Scientist: What chemical problem does this site on the Chryseobacterium rhamnosyl transferase pose?

Colleague: It mixes exposed aromatic rings, basic side chains and open backbone, so a minibinder must cover greasy surface without stranding polar groups. All the structures and binding outcomes here are computed, not measured.

Scientist: The target is: MSQFVHIIMTRFNVPTKGWDETRSGFKPLTEEWLDDRFKLFRTYVLPSYKNQTNQNFIWLPFFDINTSDKFRKIITEIAEEYPTFKPVFVQDFDDMKVKAVEVIPQFFTPDTKFVITAELDNDDMLHKDYVKTVQEHFKPIHDLVIDLRRGYQLTILPEHKALVKAYNAVANPFVSLAESTDRFKTMLKERAHNSYRDYENFSVEDSKEMYIQIVHQFNLMNKSFKHKAISTVDFSEYGMTEETRFTIDSFKTLQHNIGRIPFVLNLIAKKIFKK

Our starting binder, the first template, is: MLVYEVDPYTVLTAELVQMNDDEEKYEATLKYLDDDGEVIGWIFFHLIVSKDKKKVAYIKIEKTSPGISKEEAKKDLKEALEALGISPKEEVIK

Predicted structure:
Amino acid sequence: MSQFVHIIMTRFNVPTKGWDETRSGFKPLTEEWLDDRFKLFRTYVLPSYKNQTNQNFIWLPFFDINTSDKFRKIITEIAEEYPTFKPVFVQDFDDMKVKAVEVIPQFFTPDTKFVITAELDNDDMLHKDYVKTVQEHFKPIHDLVIDLRRGYQLTILPEHKALVKAYNAVANPFVSLAESTDRFKTMLKERAHNSYRDYENFSVEDSKEMYIQIVHQFNLMNKSFKHKAISTVDFSEYGMTEETRFTIDSFKTLQHNIGRIPFVLNLIAKKIFKK
Amino acid sequence: MLVYEVDPYTVLTAELVQMNDDEEKYEATLKYLDDDGEVIGWIFFHLIVSKDKKKVAYIKIEKTSPGISKEEAKKDLKEALEALGISPKEEVIK
């Protein structure tokens, strides 16, 4: 009998209303965006969930109630293929918060005392042991932050190549929150995920990269070399096949890491002068 | 997710929420890092930019880490965006 229910939420195309009330005319994410995002989602994200070594979780992807019939058909196909994927339709992010609290109790048993919630993007890929690891770090403490500090950031390059960087951060977007069932609000209660840095109770995973976050670099110039570029990743552990895996661009990896030398030398100099 | 590396100690991240033909609306965070890469301060804000990312139409500061005032956050956001090649007028930062 599980003491907790584990819920993963995904804000797929849910709008945020109200914060730009003096500006009007914003529309839902475009059909072109949704086409591209569902293709990415079905190719990379969905397999990483199906690949979980622990399947004892509920996936609540949230969608705009105005999502067209074209995409509703795709959503239905995914739910039929993978019943853990349980779509919920909402008006906006405020409604998503309300609906999450309304829906989650359906999964409780008499033994359920805690809810673990996380919000993961529709372009995040999970290590096969992500769910297992979150649950192993559970403690029966209200407002326990389960903090998965290591992951990868992946930039997609032409010709199915990638630049992959190590990503290590406290209270990053991949945190899970454990809450008592009698007063839970889900981790959506903090819109700014960095707010979890101020919480009192942590359970920390810092030994393995539990996620791959797809990032897009739109800077005119890259000004930071803080993160090390990674030359080897076992993409099969993140749900990829021989056909879908990326090829790490060894030249860009080397170029990035050589570019880090001035930054690293400056850090060494700071430590010498501080002694 | 979009990542803008302002300098070795300052990173802007953004998640797309909505768009129209000309503009994109993001939930964004400006993060300050120490030498070890740990976040030591942050500003969470809402951002509307042109699709080419050259013009800011709207910024609303939603929350900051303890110790950062709204006035400090406005100044810091303006400086960070200018370093990225974007010069928002103060009137667009709420």

Would the binder hold on more firmly with E27G, V39A, F44Y and I48M?

Colleague: No, far less firmly, the prediction says. In the template's sheet, E27 forms salt bridges with target R11 and R191, F44 lies against R191 and A192, and I48 against W19 and F26. Loop residue V39 meets target R197. Glycine cannot form those bridges, but the variant has no reliable pose, so the cause is uncertain.

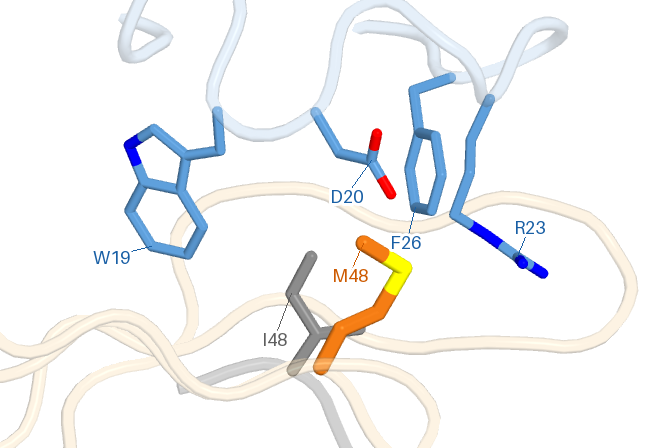
I48M near target W19 and F26, with the old side chain gray, the new one orange and target residues blue. Here and below, any dashes link polar atoms that lie close in one sampled model; only those that persist from model to model count as bonds in the text.

Scientist: Are K25R and L33F, in the third strand, favourable?

Colleague: They are predicted to be neutral. Arginine keeps lysine's contact with target F26 but loses W19 and a hydrogen bond to T16's backbone. Phenylalanine rests against target K226 as leucine does.

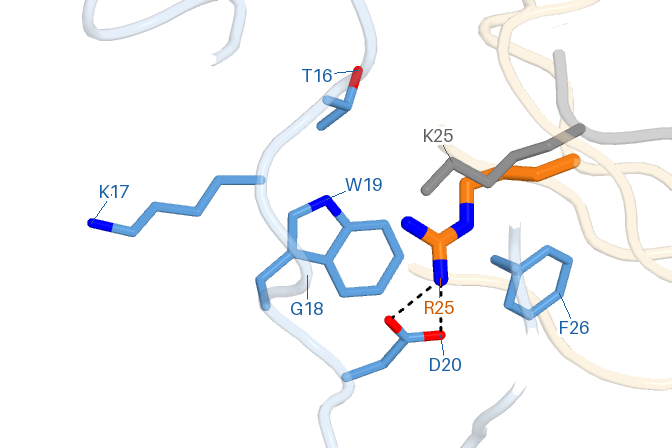
K25R near target T16, W19 and F26.

Scientist: Is binding lost with E5Y and G37Q?

Colleague: No, predicted binding is preserved. First-strand tyrosine trades glutamate's salt bridge with target K165 for a hydrogen bond to H227, while the loop glutamine settles against target K226. These exchanges may balance.

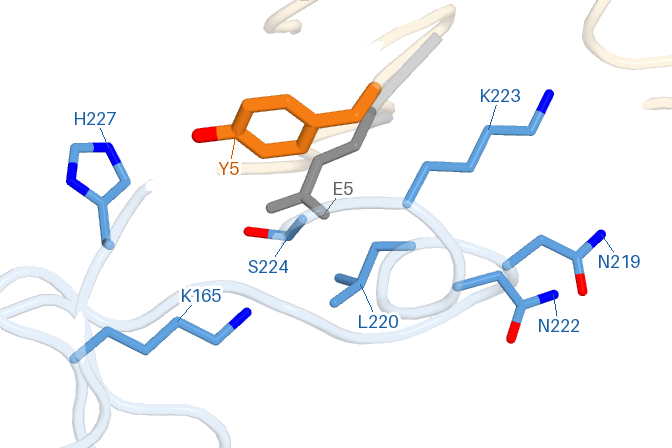
E5Y near target K165, S224 and H227.

Scientist: Do Y4L, D7N, I40E and K53F reduce affinity?

Colleague: No, predicted affinity increases, and this becomes the template. First-strand leucine only grazes target F218, where tyrosine lies against both F218 and N219. Loop residue 53 still meets F218, now ring against ring, which may suit it better than lysine. Positions 7 and 40 have no stable contact either way. No single substitution can take the credit.

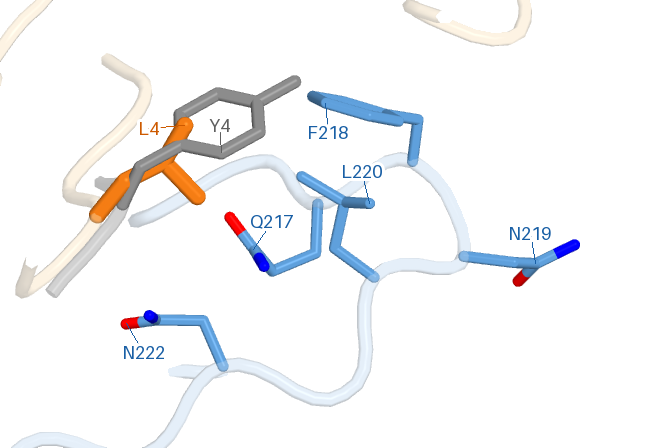
Y4L near target F218 and N219.

Scientist: What affinity change is expected for E27R with I48A?

Colleague: A large decrease. Arginine replaces the salt bridges to target R11 and R191 with a like charge beside R11, though it bonds to R191's backbone. Alanine no longer reaches target F26. Binder E15 and E62 pick up the two arginines, apparently without making up for either change.

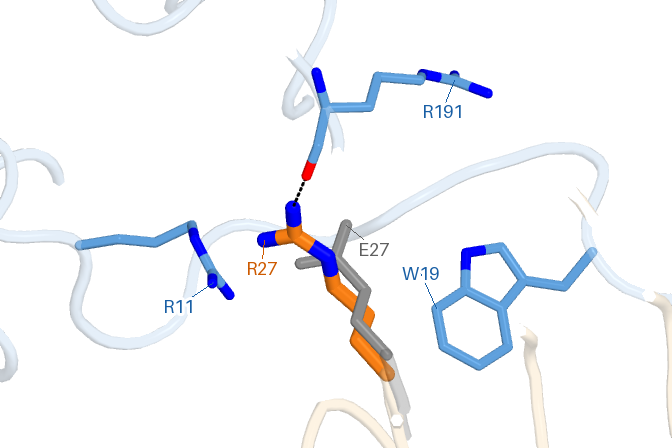
E27R near target R11, W19 and R191.

Scientist: Do E15S, K31M, D52T and P66F make the binder stick better?

Colleague: No, modelled binding stays roughly level. Second-strand serine removes a like charge near target D121 but gains no contact. The other positions are marginal: 31 and 52 still brush target N194 and F218 respectively, and 66 drifts from D198.

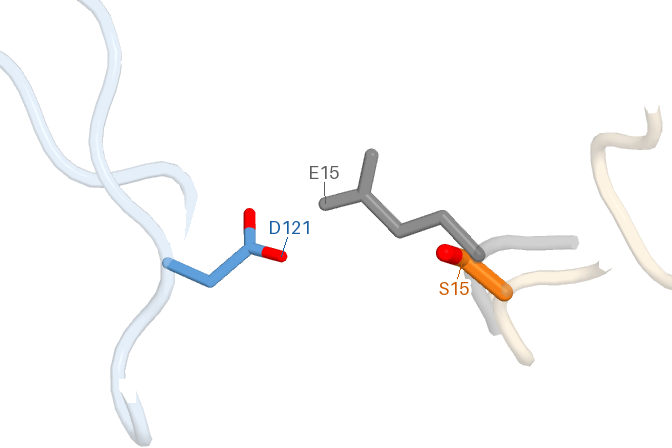
E15S near target D121.

Scientist: Would L2M and T29V give a firmer hold?

Colleague: No, a weaker one is predicted. First-strand leucine touches target H216 and F218, whereas methionine keeps only F218. Position 29 skims target N194 either way, and binder K63 loses its hydrogen bond to target S195. Branched leucine may fit better, though it is not changed alone.

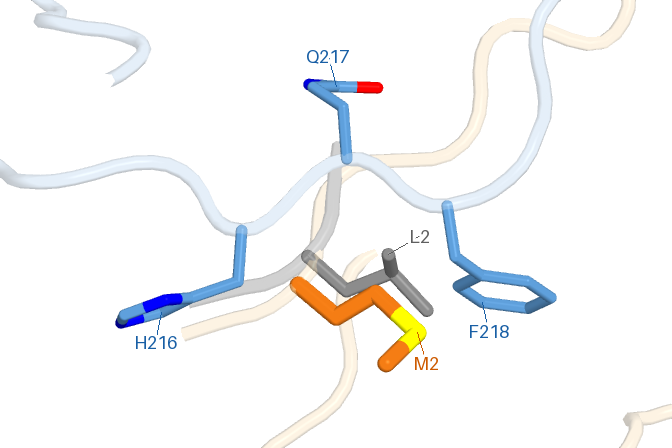
L2M near target H216 and F218.

Scientist: Is M1T with E5Y a favourable change?

Colleague: Neither favourable nor harmful, as modelled. Threonine loses methionine's packing against target Q213 but keeps the backbone pairing with H216, which needs no particular side chain. Tyrosine adds target K223 to the existing S224 contact.

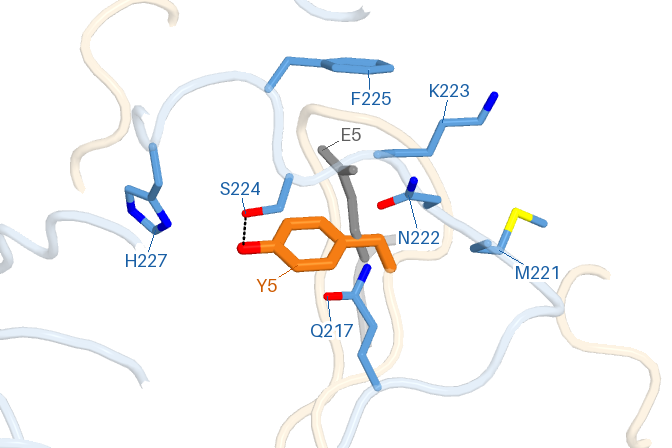
E5Y near target K223 and S224.

Scientist: Is binding lost with Y9E, E38F, V39W and F53I?

Colleague: Yes, predicted binding declines sharply. All four lie in loops. E9 turns a hydrogen bond with target K270 into a salt bridge, and F38 and W39 reach target V170 and A169. However, position 39 stops packing against target R197, and isoleucine abandons F218. The lost ring contact or the added bulk could be responsible.

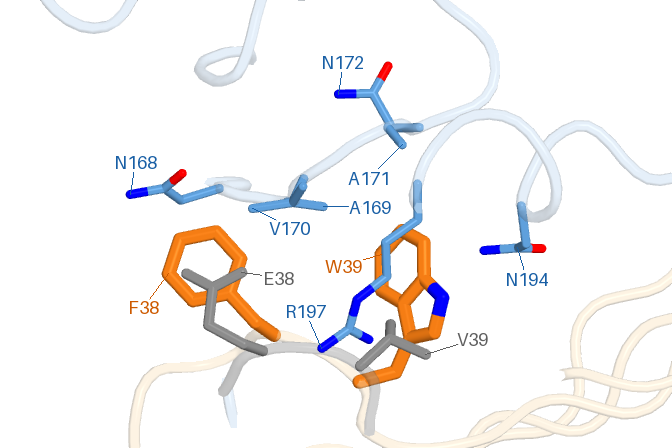
V39W and E38F near target A169, V170 and R197.

Scientist: Do E5D and V39P reduce affinity?

Colleague: No, computed affinity rises, and both enter the template. Where glutamate only rests against target S224, the shorter aspartate hydrogen-bonds to the backbone of K223 and S224. Proline gives up packing against target R197 but keeps the backbone bond, and may stiffen its loop. Binder Q18 also gains a hydrogen bond to target T16. Either substitution could drive the gain.

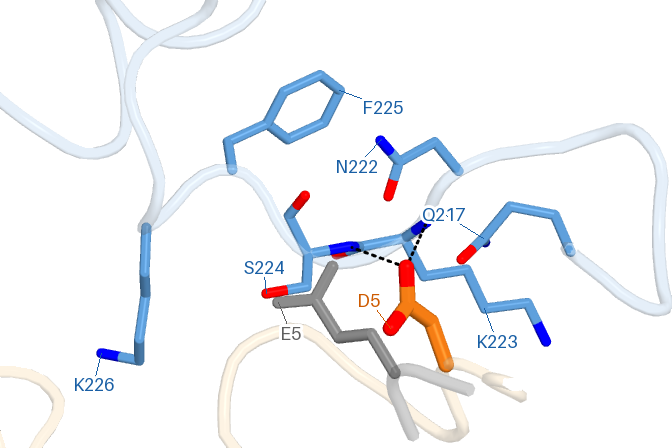
E5D near target K223 and S224.

Scientist: What change is expected from Y9H, Q18W, E23Q and D36V?

Colleague: A large drop in affinity, with no dependable pose. Loop residues Y9 and D36 are peripheral in the template. In the sheet, Q18 bonds to target T16 and nestles against P15 and F26, while E23 pairs with target R23. Tryptophan may crowd that spot and glutamine lacks the charge, but both are inferences.

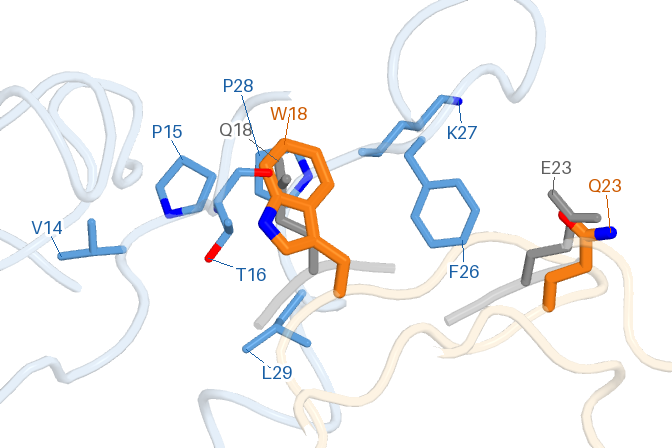
Q18W and E23Q near target P15, T16 and F26.

Scientist: Do E24L and G37S help it stick?

Colleague: No, predicted binding worsens. Strand position 24 and loop position 37 lose only faint contacts, with target F26 and K226 respectively. Binder Q18 also loses its bonds to target T16, for reasons the local contacts don't explain.

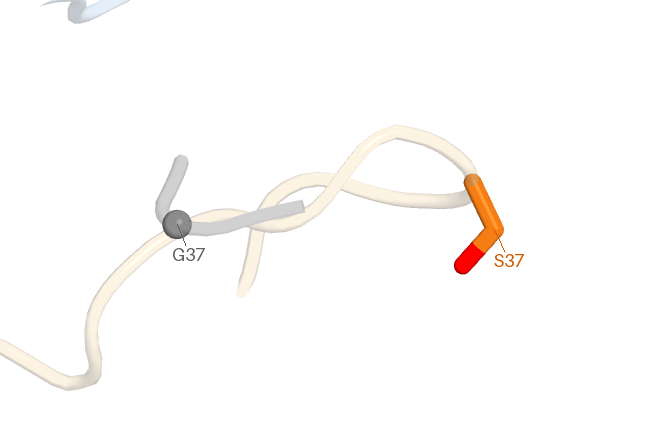
G37S, with the old binder laid onto the new pose and no target residue close enough to draw.

Scientist: Would it hold more firmly with D5Q, Y26L, H46N and L84Q?

Colleague: No, far less firmly in the model. Q5 exchanges aspartate's bonds to the target backbone for others with N222 and S224, and helix residue Q84 also bonds to target N222. In the sheet, L26 loses a faint touch on target W19, and N46 loses histidine's hydrogen bond to it. That may matter, as may binder Q18 again releasing target T16.

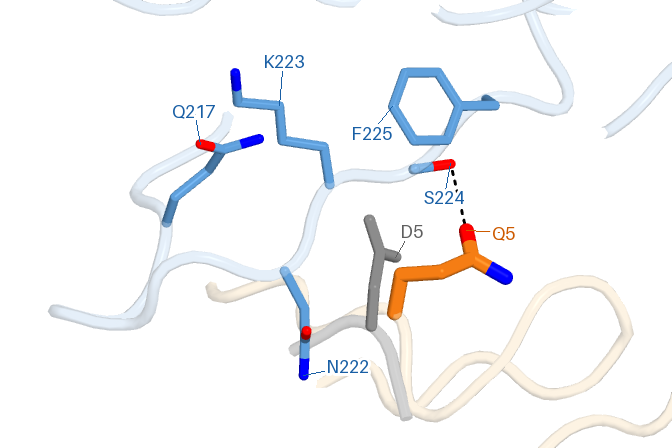
D5Q near target N222, K223 and S224.

Scientist: Are E15N and K60R favourable?

Colleague: No, they are predicted to be unfavourable. Asparagine removes the like charge near target D121, and fifth-strand arginine newly grazes target G18 and W19. Meanwhile binder Q18 loses its bonds to target T16, and binder M19 leaves target W33. Neither variant that neutralises E15 improves, suggesting that this repulsion costs little.

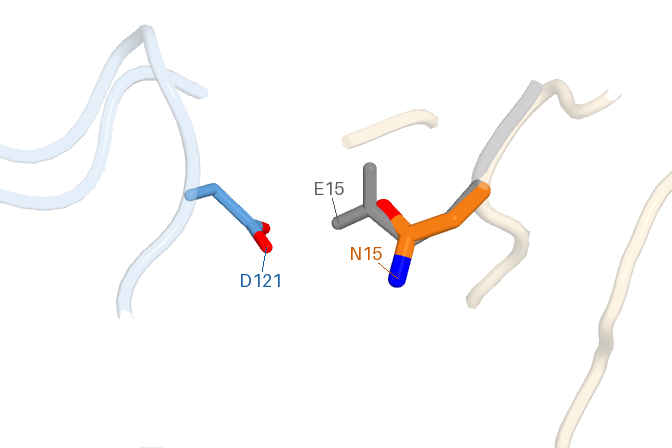
E15N near target D121.

Scientist: Is binding lost with L2E, D34I, F53Y and K63D?

Colleague: Yes, predicted binding falls steeply. E2 and Y53 touch more of the target around F218, and I34 brushes R197, but binder M1 and V3 lose backbone bonds to target I214 and H216. Fifth-strand D63 also forfeits lysine's salt bridge to target E190 and hydrogen bond to S195. Extra contacts seem a poor exchange for those pairings.

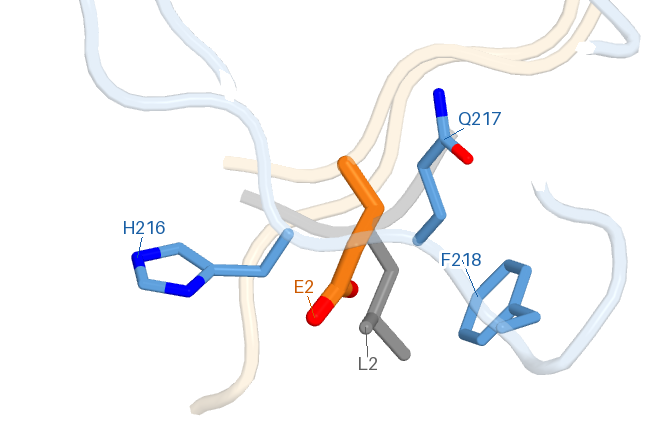
L2E near target H216, Q217 and F218.

Scientist: Do Q18G, K25M, K31Y and Y58F reduce affinity?

Colleague: Yes, predicted affinity drops greatly. Glycine loses the bonds to target T16, and fifth-strand F58, lacking a hydroxyl, loses the bond to target W19's backbone along with its packing. M25 keeps target W19 and F26, and Y31 gains A192 and N194. The pose shifts and binder M1 unpairs from the target strand, perhaps because those polar anchors are gone.

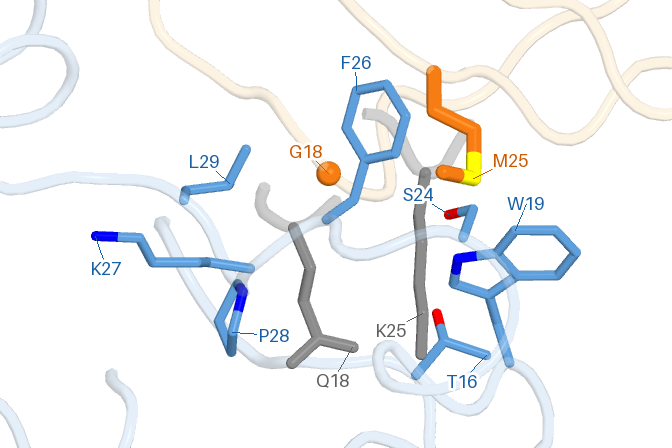
Q18G and K25M near target T16, W19 and F26.

Scientist: Which design comes out best?

Colleague: The template carrying Y4L, E5D, D7N, V39P, I40E and K53F. It is predicted to bind far better than the start, with a confidently modelled interface: MLVLDVNPYTVLTAELVQMNDDEEKYEATLKYLDDDGEPEGWIFFHLIVSKDFKKVAYIKIEKTSPGISKEEAKKDLKEALEALGISPKEEVIK

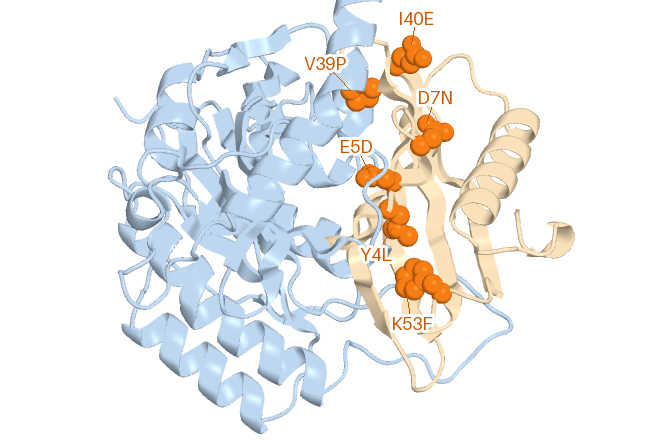
The final complex, with the target pale blue, the binder pale orange and side chains that differ from the start as orange spheres.

Scientist: So what does this target want from a binder?

Colleague: The predictions favour a first strand paired with target I214 to F218, with leucine at binder position 2, aspartate at 5 against the K223–S224 backbone, proline at 39 beside R197 and phenylalanine at 53 against F218. Binder L16, M19, W42, F44 and I48 supply hydrophobic cover, while Q18, H46 and Y58 hydrogen-bond to target T16 and W19. Charges should be complementary: binder E27 with target R11 and R191, E23 with R23, and K63 with E190.

Because substitutions come in groups, these individual roles remain inferences. The predictions favour avoiding charge reversal at 27 or 63, replacement of Q18, and extra contacts that come at the expense of strand pairing.